Engineer: The target is queuine/archaeosine tRNA-ribosyltransferase from Luteibacter.

Target sequence: MKYCDGQVSQLGDIVSLGGKLGTVVSDIDGGQYGISPEYSAEQWAYLGAGVMIEFESYGLIHYIEPEHDLVLVHRAESK

Starting antibody Fv: VH: QVQLQQSGGGLVQPGGSMKIFCAASGFTFSSYTMDWVRQSPEKGLEWVAEIDSAFFNYETYYAESVKGRFTITRDDSKSRMSLQMNSLRAEDTGIYYCSGRYKNIDYWGQGTTVTVSS VL: DIQLTQTPLSLPVSLGDQASISCRSSQSLSESLASNLLHWYLQKPGQSPKLLIYKASNRESGVPDRFSGSGSGTDFTLKISSVEAEDLGVYFCSQPYGEPTFGGGTKLEIK

Co-folded model of the target and the binder:
């Protein structure tokens, strides 16, 4: 997935939607998945494209295209 | 057994201050996002404030009507959340509920009444 | 802010009736947000609100299957297929986006 500014989403990205924080927990486009079983390829690879983002306020949401106000806040550290 | 036990509240004069509390048991408090929601006959249910879990370093959010007057805090070591309310107004009168959320799990406290009146 | 308008304000029923409660949002909550971020709560007399339905159609654990949620975009519906005495109270829709908001409530009461 690309954010509205053209940057490509990555596993572990910290994002904001409506001012509330979330994390890219599954990168289906890139084949990169979070460690927890609930974020695994077995759970989400069948969706074929996009990312799973978990927000504390909104729960788990699947995006193929970004919301207008979905903003990258930080990249994850590599470790 | 999951429980959110609230305490504090009561009568306060306009311009006064009050602190209300929410104590959690029966679940891993540090994993939960915590909220305050108030209820009044005139406005119904109104969201007041939210504090993120430890994962997002306890980021705080406030309704515009309470910004600068209310402060939400939590102490995960005591499984407790509190709301400091300053410069209280009559429109702040209501029943205040604490609420905790993790994934699709949602718990609410029993409510505590705050009355702002002379 | 997203405003939520519930209808009716009061819904008198007999036990065993079907009940239908509507919630309309001032902005779309469906596919433009990639999720129907609309929830339904029941507040029984003297109690705090309890979550019934999350994301328009998903029943919370322990909620009977006589409760169903539907809708997308701006129009959402909660249905009770056969009202029981324990279903009495005030139903609220809510949305968590940005500054969270609640509907004004619908009181389900026995005729």
């Amino acid at each position: 997935m690309k954010y509205c500014d053209g940057q490509v989403s990555q596993l572990g990205d910290i994002v904001s939607l409506g001012g509330k924080l979330g994390t890219v927990v599954s990168d289906i486009d890139g084949g990169q998945y979070g460690i927890s079983p609930e974020y695994s390829a077995e759970q989400w690879a069948y969706l074929g494209a996009g990312v799973m983002i978990e927000f504390e306020s909104y729960g788990l949401i699947h995006y193929i295209e970004p919301e207008h106000d979905l903003v990258l806040v930080h990249r994850a550290e590599s470790k | 057994q999951v429980q959110l036990q609230q305490s504090g509240g009561g009568l306060v004069q306009p311009g006064g201050s009050m602190k209300i509390f929410c104590a959690a048991s029966g679940f891993t408090f540090s994993s939960y996002t915590m909220d305050w929601v108030r209820q009044s006959p005139e406005k119904g249910l109104e969201w007041v404030a939210e504090i993120d879990s430890a994962f997002f370093n306890y980021e705080t959010y406030y309704a515009e009507s309470v910004k600068g007057r209310f402060t939400i805090t939590r102490d995960d070591s005591k499984s407790r959340m509190s709301l400091q309310m300053n410069s209280l107004r009559a429109e702040d009168t209501g029943i205040y509920y604490c609420s905790g959320r993790y994934k699709n799990i949602d718990y609410w406290g029993q409510g505590t009444t705050v009355t702002v009146s002379s | 802010d997203i405003q939520l308008t519930q209808t009716p304000l009061s819904l008198p029923v007999s036990l065993g009736d079907q009940a239908s409660i509507s919630c309309r949002s001032s902005q779309s909550l469906s596919e433009s947000l990639a999720s129907n971020l609309l929830h339904w709560y029941l507040q029984k007399p003297g109690q705090s609100p309890k979550l019934l339905i999350y994301k328009a159609s998903n029943r919370e654990s322990g909620v009977p299957d006589r409760f169903s949620g539907s809708g997308s975009g701006t129009d959402f519906t909660l249905k009770i297929s056969s009202v029981e005495a324990e279903d009495l109270g005030v139903y609220f829709c809510s949305q968590p986006y940005g500054e969270p908001t609640f509907g004004g409530g619908t009181k389900l009461e026995i005729k």

Analyst: All structures and binding effects here are computed, and none has been checked by experiment.

Engineer: Numbering each chain sequentially, heavy-chain S53 in CDR-H2 hydrogen-bonds to target E56 through its backbone and side chain. What does S53V do?

Analyst: Predicted affinity falls. Valine hardly reaches E56, and probably suffers from having no hydroxyl to offer the carboxylate.

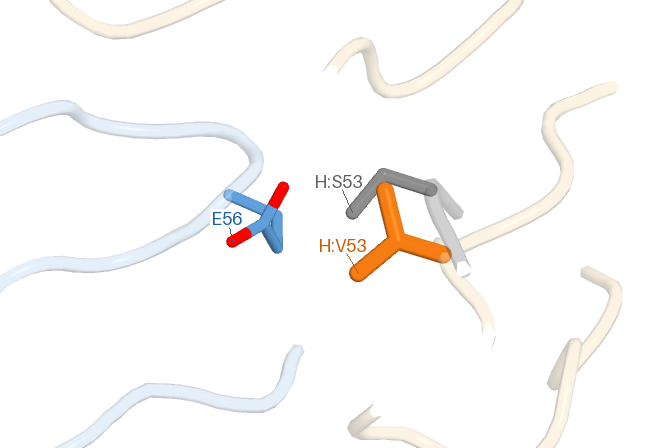
Heavy-chain S53V beside target E56, with the old side chain gray, the new one orange and target residues blue. Dashes in these pictures mark polar contacts in a single prediction; some don't hold up in repeat predictions, and the text doesn't count them.

Engineer: Next is heavy-chain S53R+R101I with light-chain A34G. Besides the serine's bonds, R101 bonds to target S57's backbone, and A34 contacts target Y63 and E67.

Analyst: Predicted affinity falls sharply. No reliable binding arrangement emerges, and no single swap can be blamed.

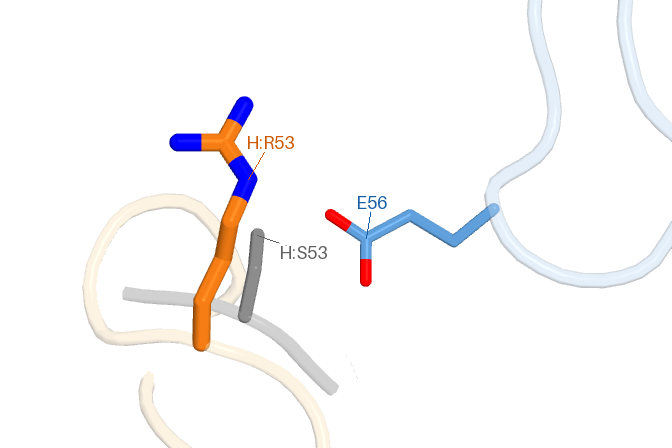
Heavy-chain S53R near target E56, overlaid on the parent's pose.

Engineer: What about heavy-chain R101Q alone, at that CDR-H3 contact with target S57?

Analyst: Predicted affinity holds steady, so the parent sequence stays. Glutamine only grazes target E56 and S57, suggesting the arginine's bond is dispensable here.

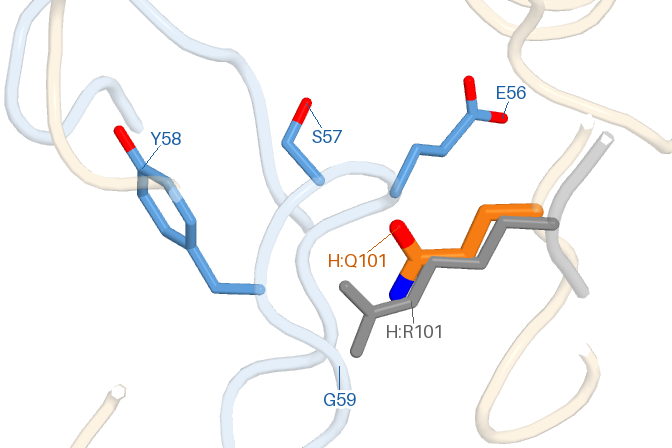
Heavy-chain R101Q with target E56, S57, Y58 and G59.

Engineer: And heavy-chain S53L, replacing the serine bonded to target E56?

Analyst: Predicted affinity falls, and the complex cannot be modelled with confidence. Like valine, leucine lacks a hydroxyl, which may explain it.

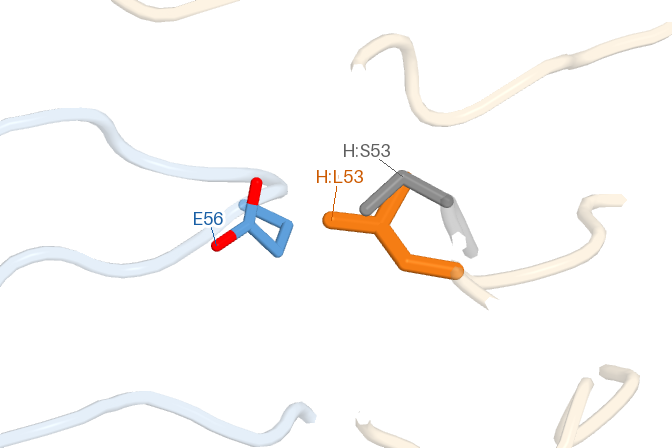
Heavy-chain S53L beside target E56.

Engineer: Light-chain S32 in CDR-L1 only brushes target E67. How does S32G fare?

Analyst: Predicted affinity rises sharply, making this the parent sequence. The glycine backbone bonds to E67 in place of light-chain L33, while light-chain E31 gains contacts with target L17, I61 and Y63. Glycine's conformational freedom probably lets the loop settle differently.

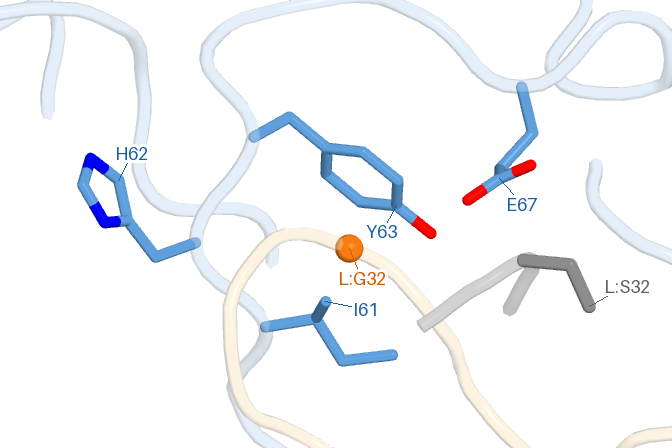
Light-chain S32G with target I61, H62, Y63 and E67, the old binder overlaid on the new pose.

Engineer: Now heavy-chain S53G with light-chain E31I+Y97D. S53 bonds to target E56, and E31 to target Y63. Y97 lies against target L17 and G18 and bonds to D69.

Analyst: There is a large fall in predicted affinity. Glycine keeps only the backbone bond, isoleucine rests on target L17, Y58 and I61, and aspartate trades the tyrosine's contacts for a bond to target Y58. Any of these could contribute.

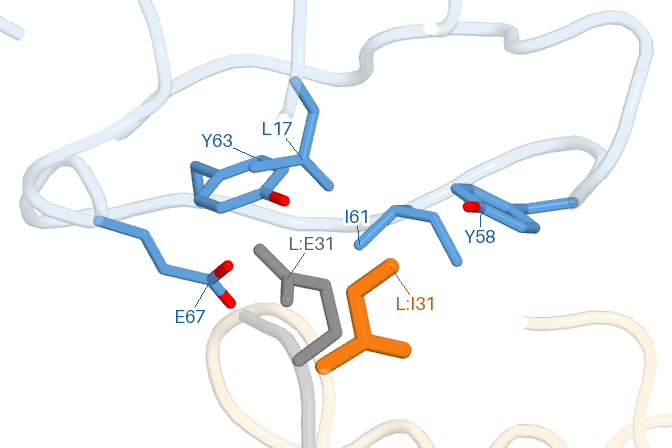
Light-chain E31I among target L17, Y58, I61, Y63 and E67.

Engineer: Heavy-chain D52 sits close to target E56, acid beside acid. What happens with D52L?

Analyst: Predicted affinity rises, and the swap joins the parent sequence. Leucine packs against E56, and heavy-chain F55 and F56 reach target T23. Relief of charge repulsion likely lets the loop fit more snugly.

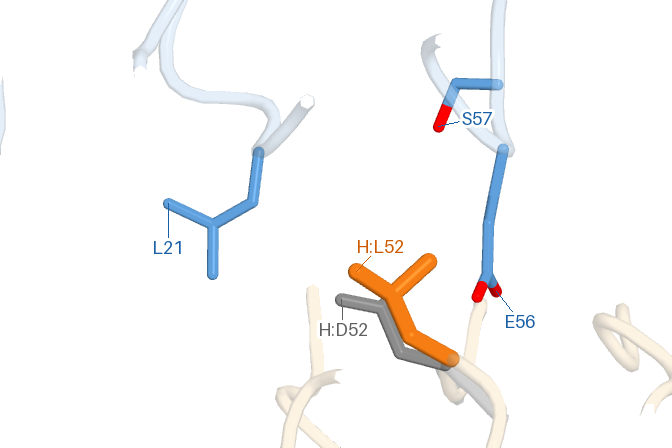
Heavy-chain D52L with target L21, E56 and S57.

Engineer: Heavy-chain E59 rests on target L21. What about E59V?

Analyst: Predicted affinity barely moves, so E59 stays. Valine also rests on L21, suggesting this contact needs no charge.

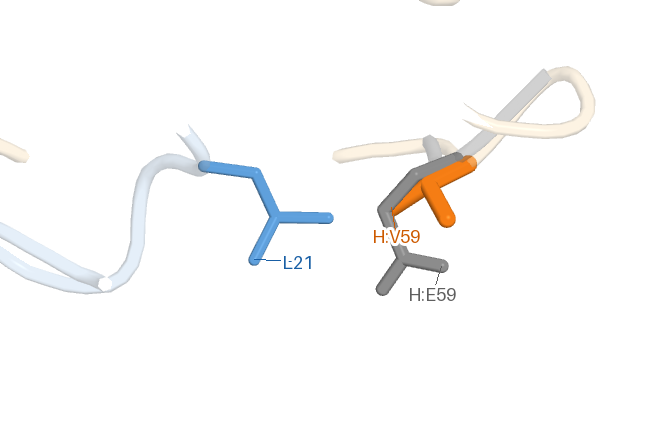
Heavy-chain E59V beside target L21.

Engineer: What does heavy-chain S53G do on its own, where serine bonds to target E56?

Analyst: Predicted affinity falls steeply. The backbone bond survives, but the side-chain bond goes, as do heavy-chain T33 packing and R101 bonding with E56. The hydroxyl seems to organize this patch.

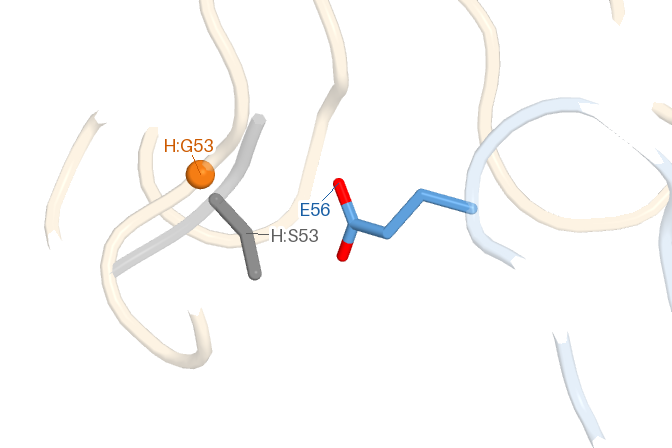
Heavy-chain S53G beside target E56.

Engineer: In the current parent sequence, heavy-chain R101 bonds to target E56's backbone. And R101E?

Analyst: The fall in predicted affinity is large. Glutamate scarcely touches target E56 or S57. Since neutral glutamine was tolerated in an earlier parent, the likely problem is negative charge near E56.

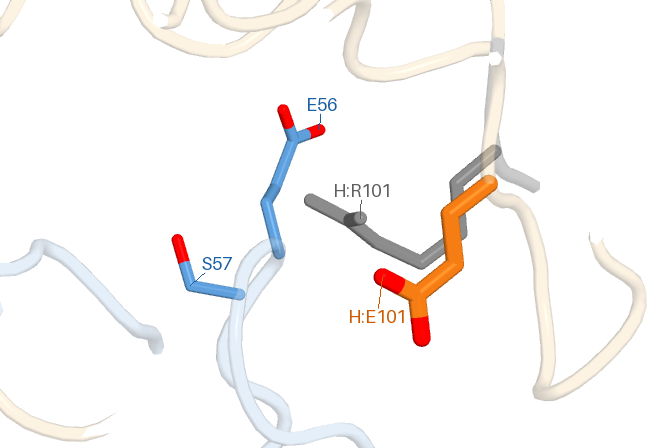
Heavy-chain R101E with target E56 and S57.

Engineer: Consider heavy-chain S53D+F56H+E59S. S53 bonds to target E56, F56 covers target I14, L21, G22, T23 and E56, and E59 touches L21.

Analyst: Predicted affinity falls a long way, with no dependable docked structure. An acid near target E56 and a smaller, more polar ring are plausible causes, but this variant cannot separate them.

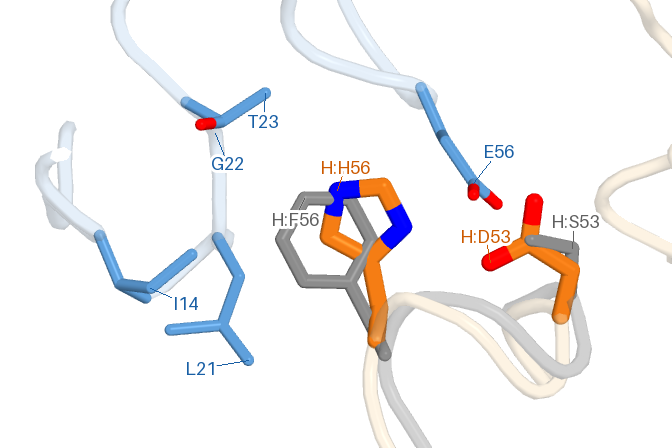
Heavy-chain F56H and S53D with target I14, L21, G22, T23 and E56, overlaid on the parent's pose.

Engineer: Light-chain G98 in CDR-L3 uses its backbone to bond to target K20 and Y58. How does G98Q compare?

Analyst: Predicted affinity falls. Glutamine keeps those bonds and adds packing against target G18, so the contacts don't explain the loss.

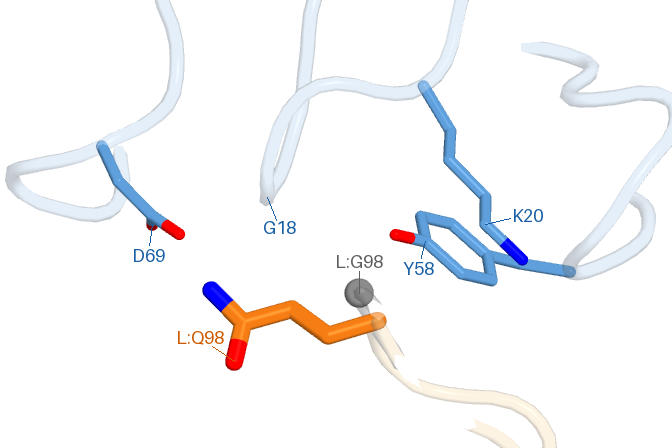
Light-chain G98Q with target G18, K20, Y58 and D69.

Engineer: What of heavy-chain F56N, at the ring spanning target I14, L21, G22, T23 and E56?

Analyst: It brings a steep fall in predicted affinity. Asparagine bonds to target E56 and L21's backbone but covers much less surface. Those bonds apparently cannot replace broad hydrophobic packing.

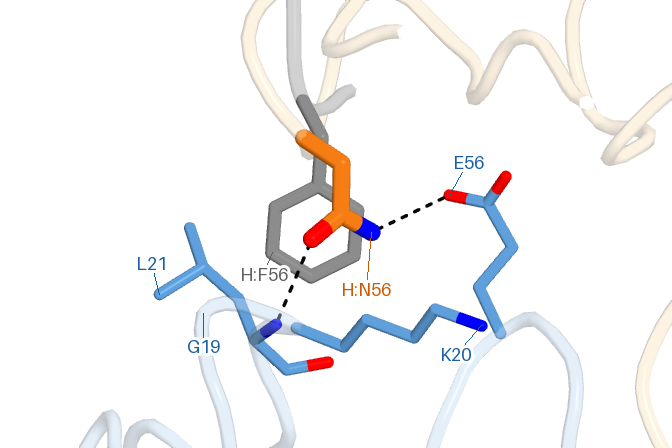
Heavy-chain F56N with target G19, K20, L21 and E56, the old binder overlaid on the new pose.

Engineer: Next comes heavy-chain R101K+K103R with light-chain P96G. R101 bonds to target E56's backbone, K103 salt-bridges target E38 and E54 and bonds to Y39, and P96 sits against target Y58.

Analyst: Predicted affinity falls heavily. The new lysine finds no stable partner, the arginine keeps the salt bridges but loses Y39, and glycine hardly meets Y58. Preserving charge is apparently not enough, though the swaps' separate effects are unknown.

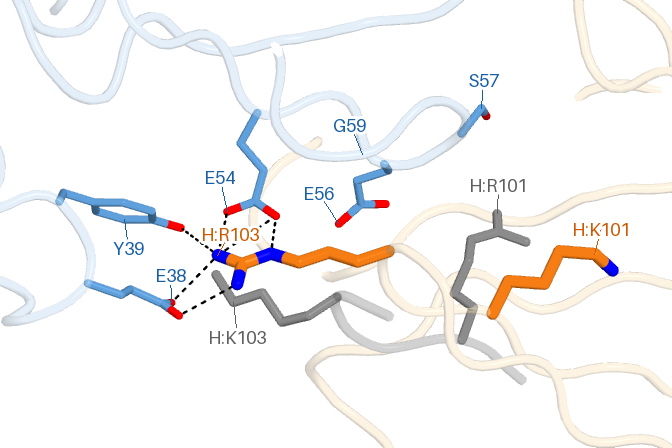
Heavy-chain K103R and R101K with target E38, Y39, E54, E56, S57 and G59.

Engineer: And heavy-chain S53T with light-chain E31R+K55S? S53 bonds to target E56. E31 touches target L17, I61 and Y63, close to acidic E67 and D69. K55 touches target G59 and bonds to L60's backbone.

Analyst: Predicted affinity rises, and all three swaps enter the parent sequence. Threonine keeps the bonds to E56 and adds packing, arginine lies against I61, and the new serine makes no lasting contact. Retaining a hydroxyl while removing repulsion may help, but no swap can be credited alone.

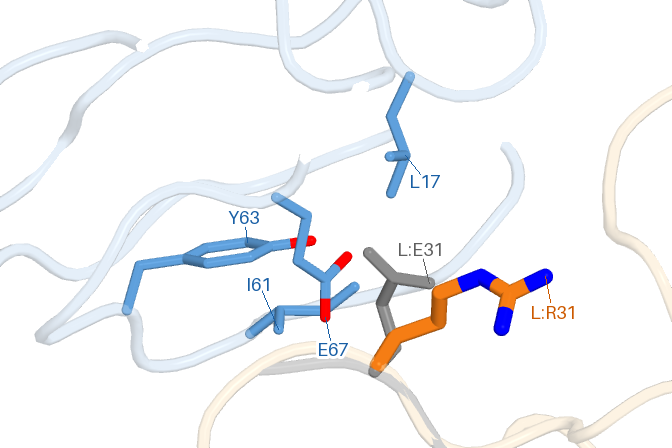
Light-chain E31R with target L17, I61, Y63 and E67.

Engineer: Light-chain L33 pairs backbone to backbone with target H62 and packs against H62 and I64. What about L33I?

Analyst: Predicted affinity is essentially unchanged, so leucine stays. Isoleucine makes the same contacts, suggesting either shape fits.

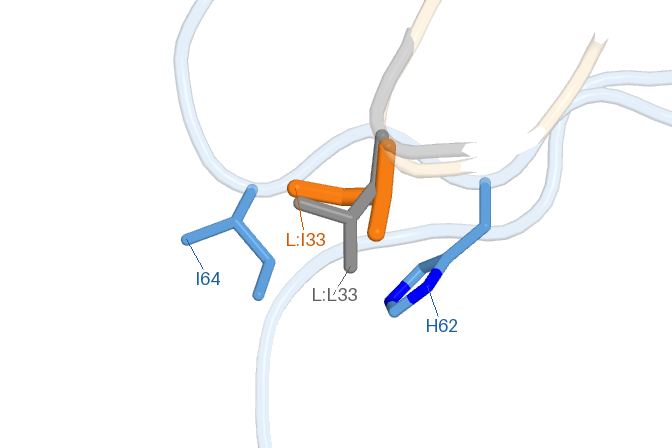
Light-chain L33I with target H62 and I64.

Engineer: Which design is best overall?

Analyst: The one with heavy-chain D52L+S53T and light-chain E31R+S32G+K55S. Its predicted affinity is far above the start's, and its interface is confidently modelled.

Final sequence: VH: QVQLQQSGGGLVQPGGSMKIFCAASGFTFSSYTMDWVRQSPEKGLEWVAEILTAFFNYETYYAESVKGRFTITRDDSKSRMSLQMNSLRAEDTGIYYCSGRYKNIDYWGQGTTVTVSS VL: DIQLTQTPLSLPVSLGDQASISCRSSQSLSRGLASNLLHWYLQKPGQSPKLLIYSASNRESGVPDRFSGSGSGTDFTLKISSVEAEDLGVYFCSQPYGEPTFGGGTKLEIK

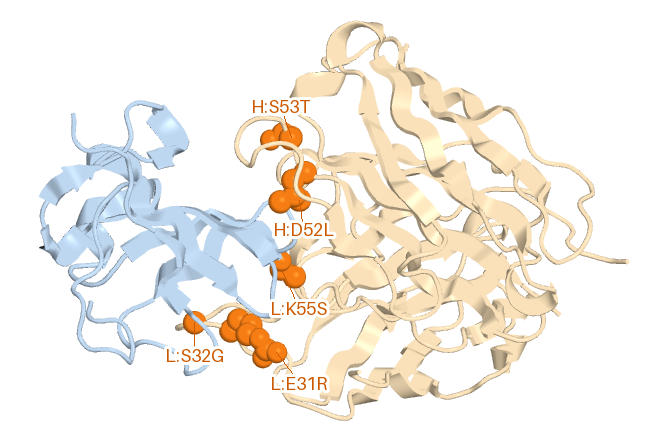
The whole final complex, target pale blue and binder pale orange, with side chains that differ from the start as orange spheres.

Engineer: So what does this target want from a binder?

Analyst: Around target E56, the predictions favor a small hydroxyl side chain at heavy-chain 53, leucine at 52, and phenylalanine at 56 covering the neighboring strands. In the light chain, they favor glycine at 32 and 98, whose backbones bond to the target, while 33 accepts leucine or isoleucine.

The modelled interface also retains heavy-chain E50 and K103, paired with target K20 and E38/E54 respectively, and light-chain P96 and Y97 against target Y58, though none was varied alone. The predictions argue against acids near target E56, losing the hydroxyl at heavy-chain 53, and trading the ring at heavy-chain 56 for a small polar side chain.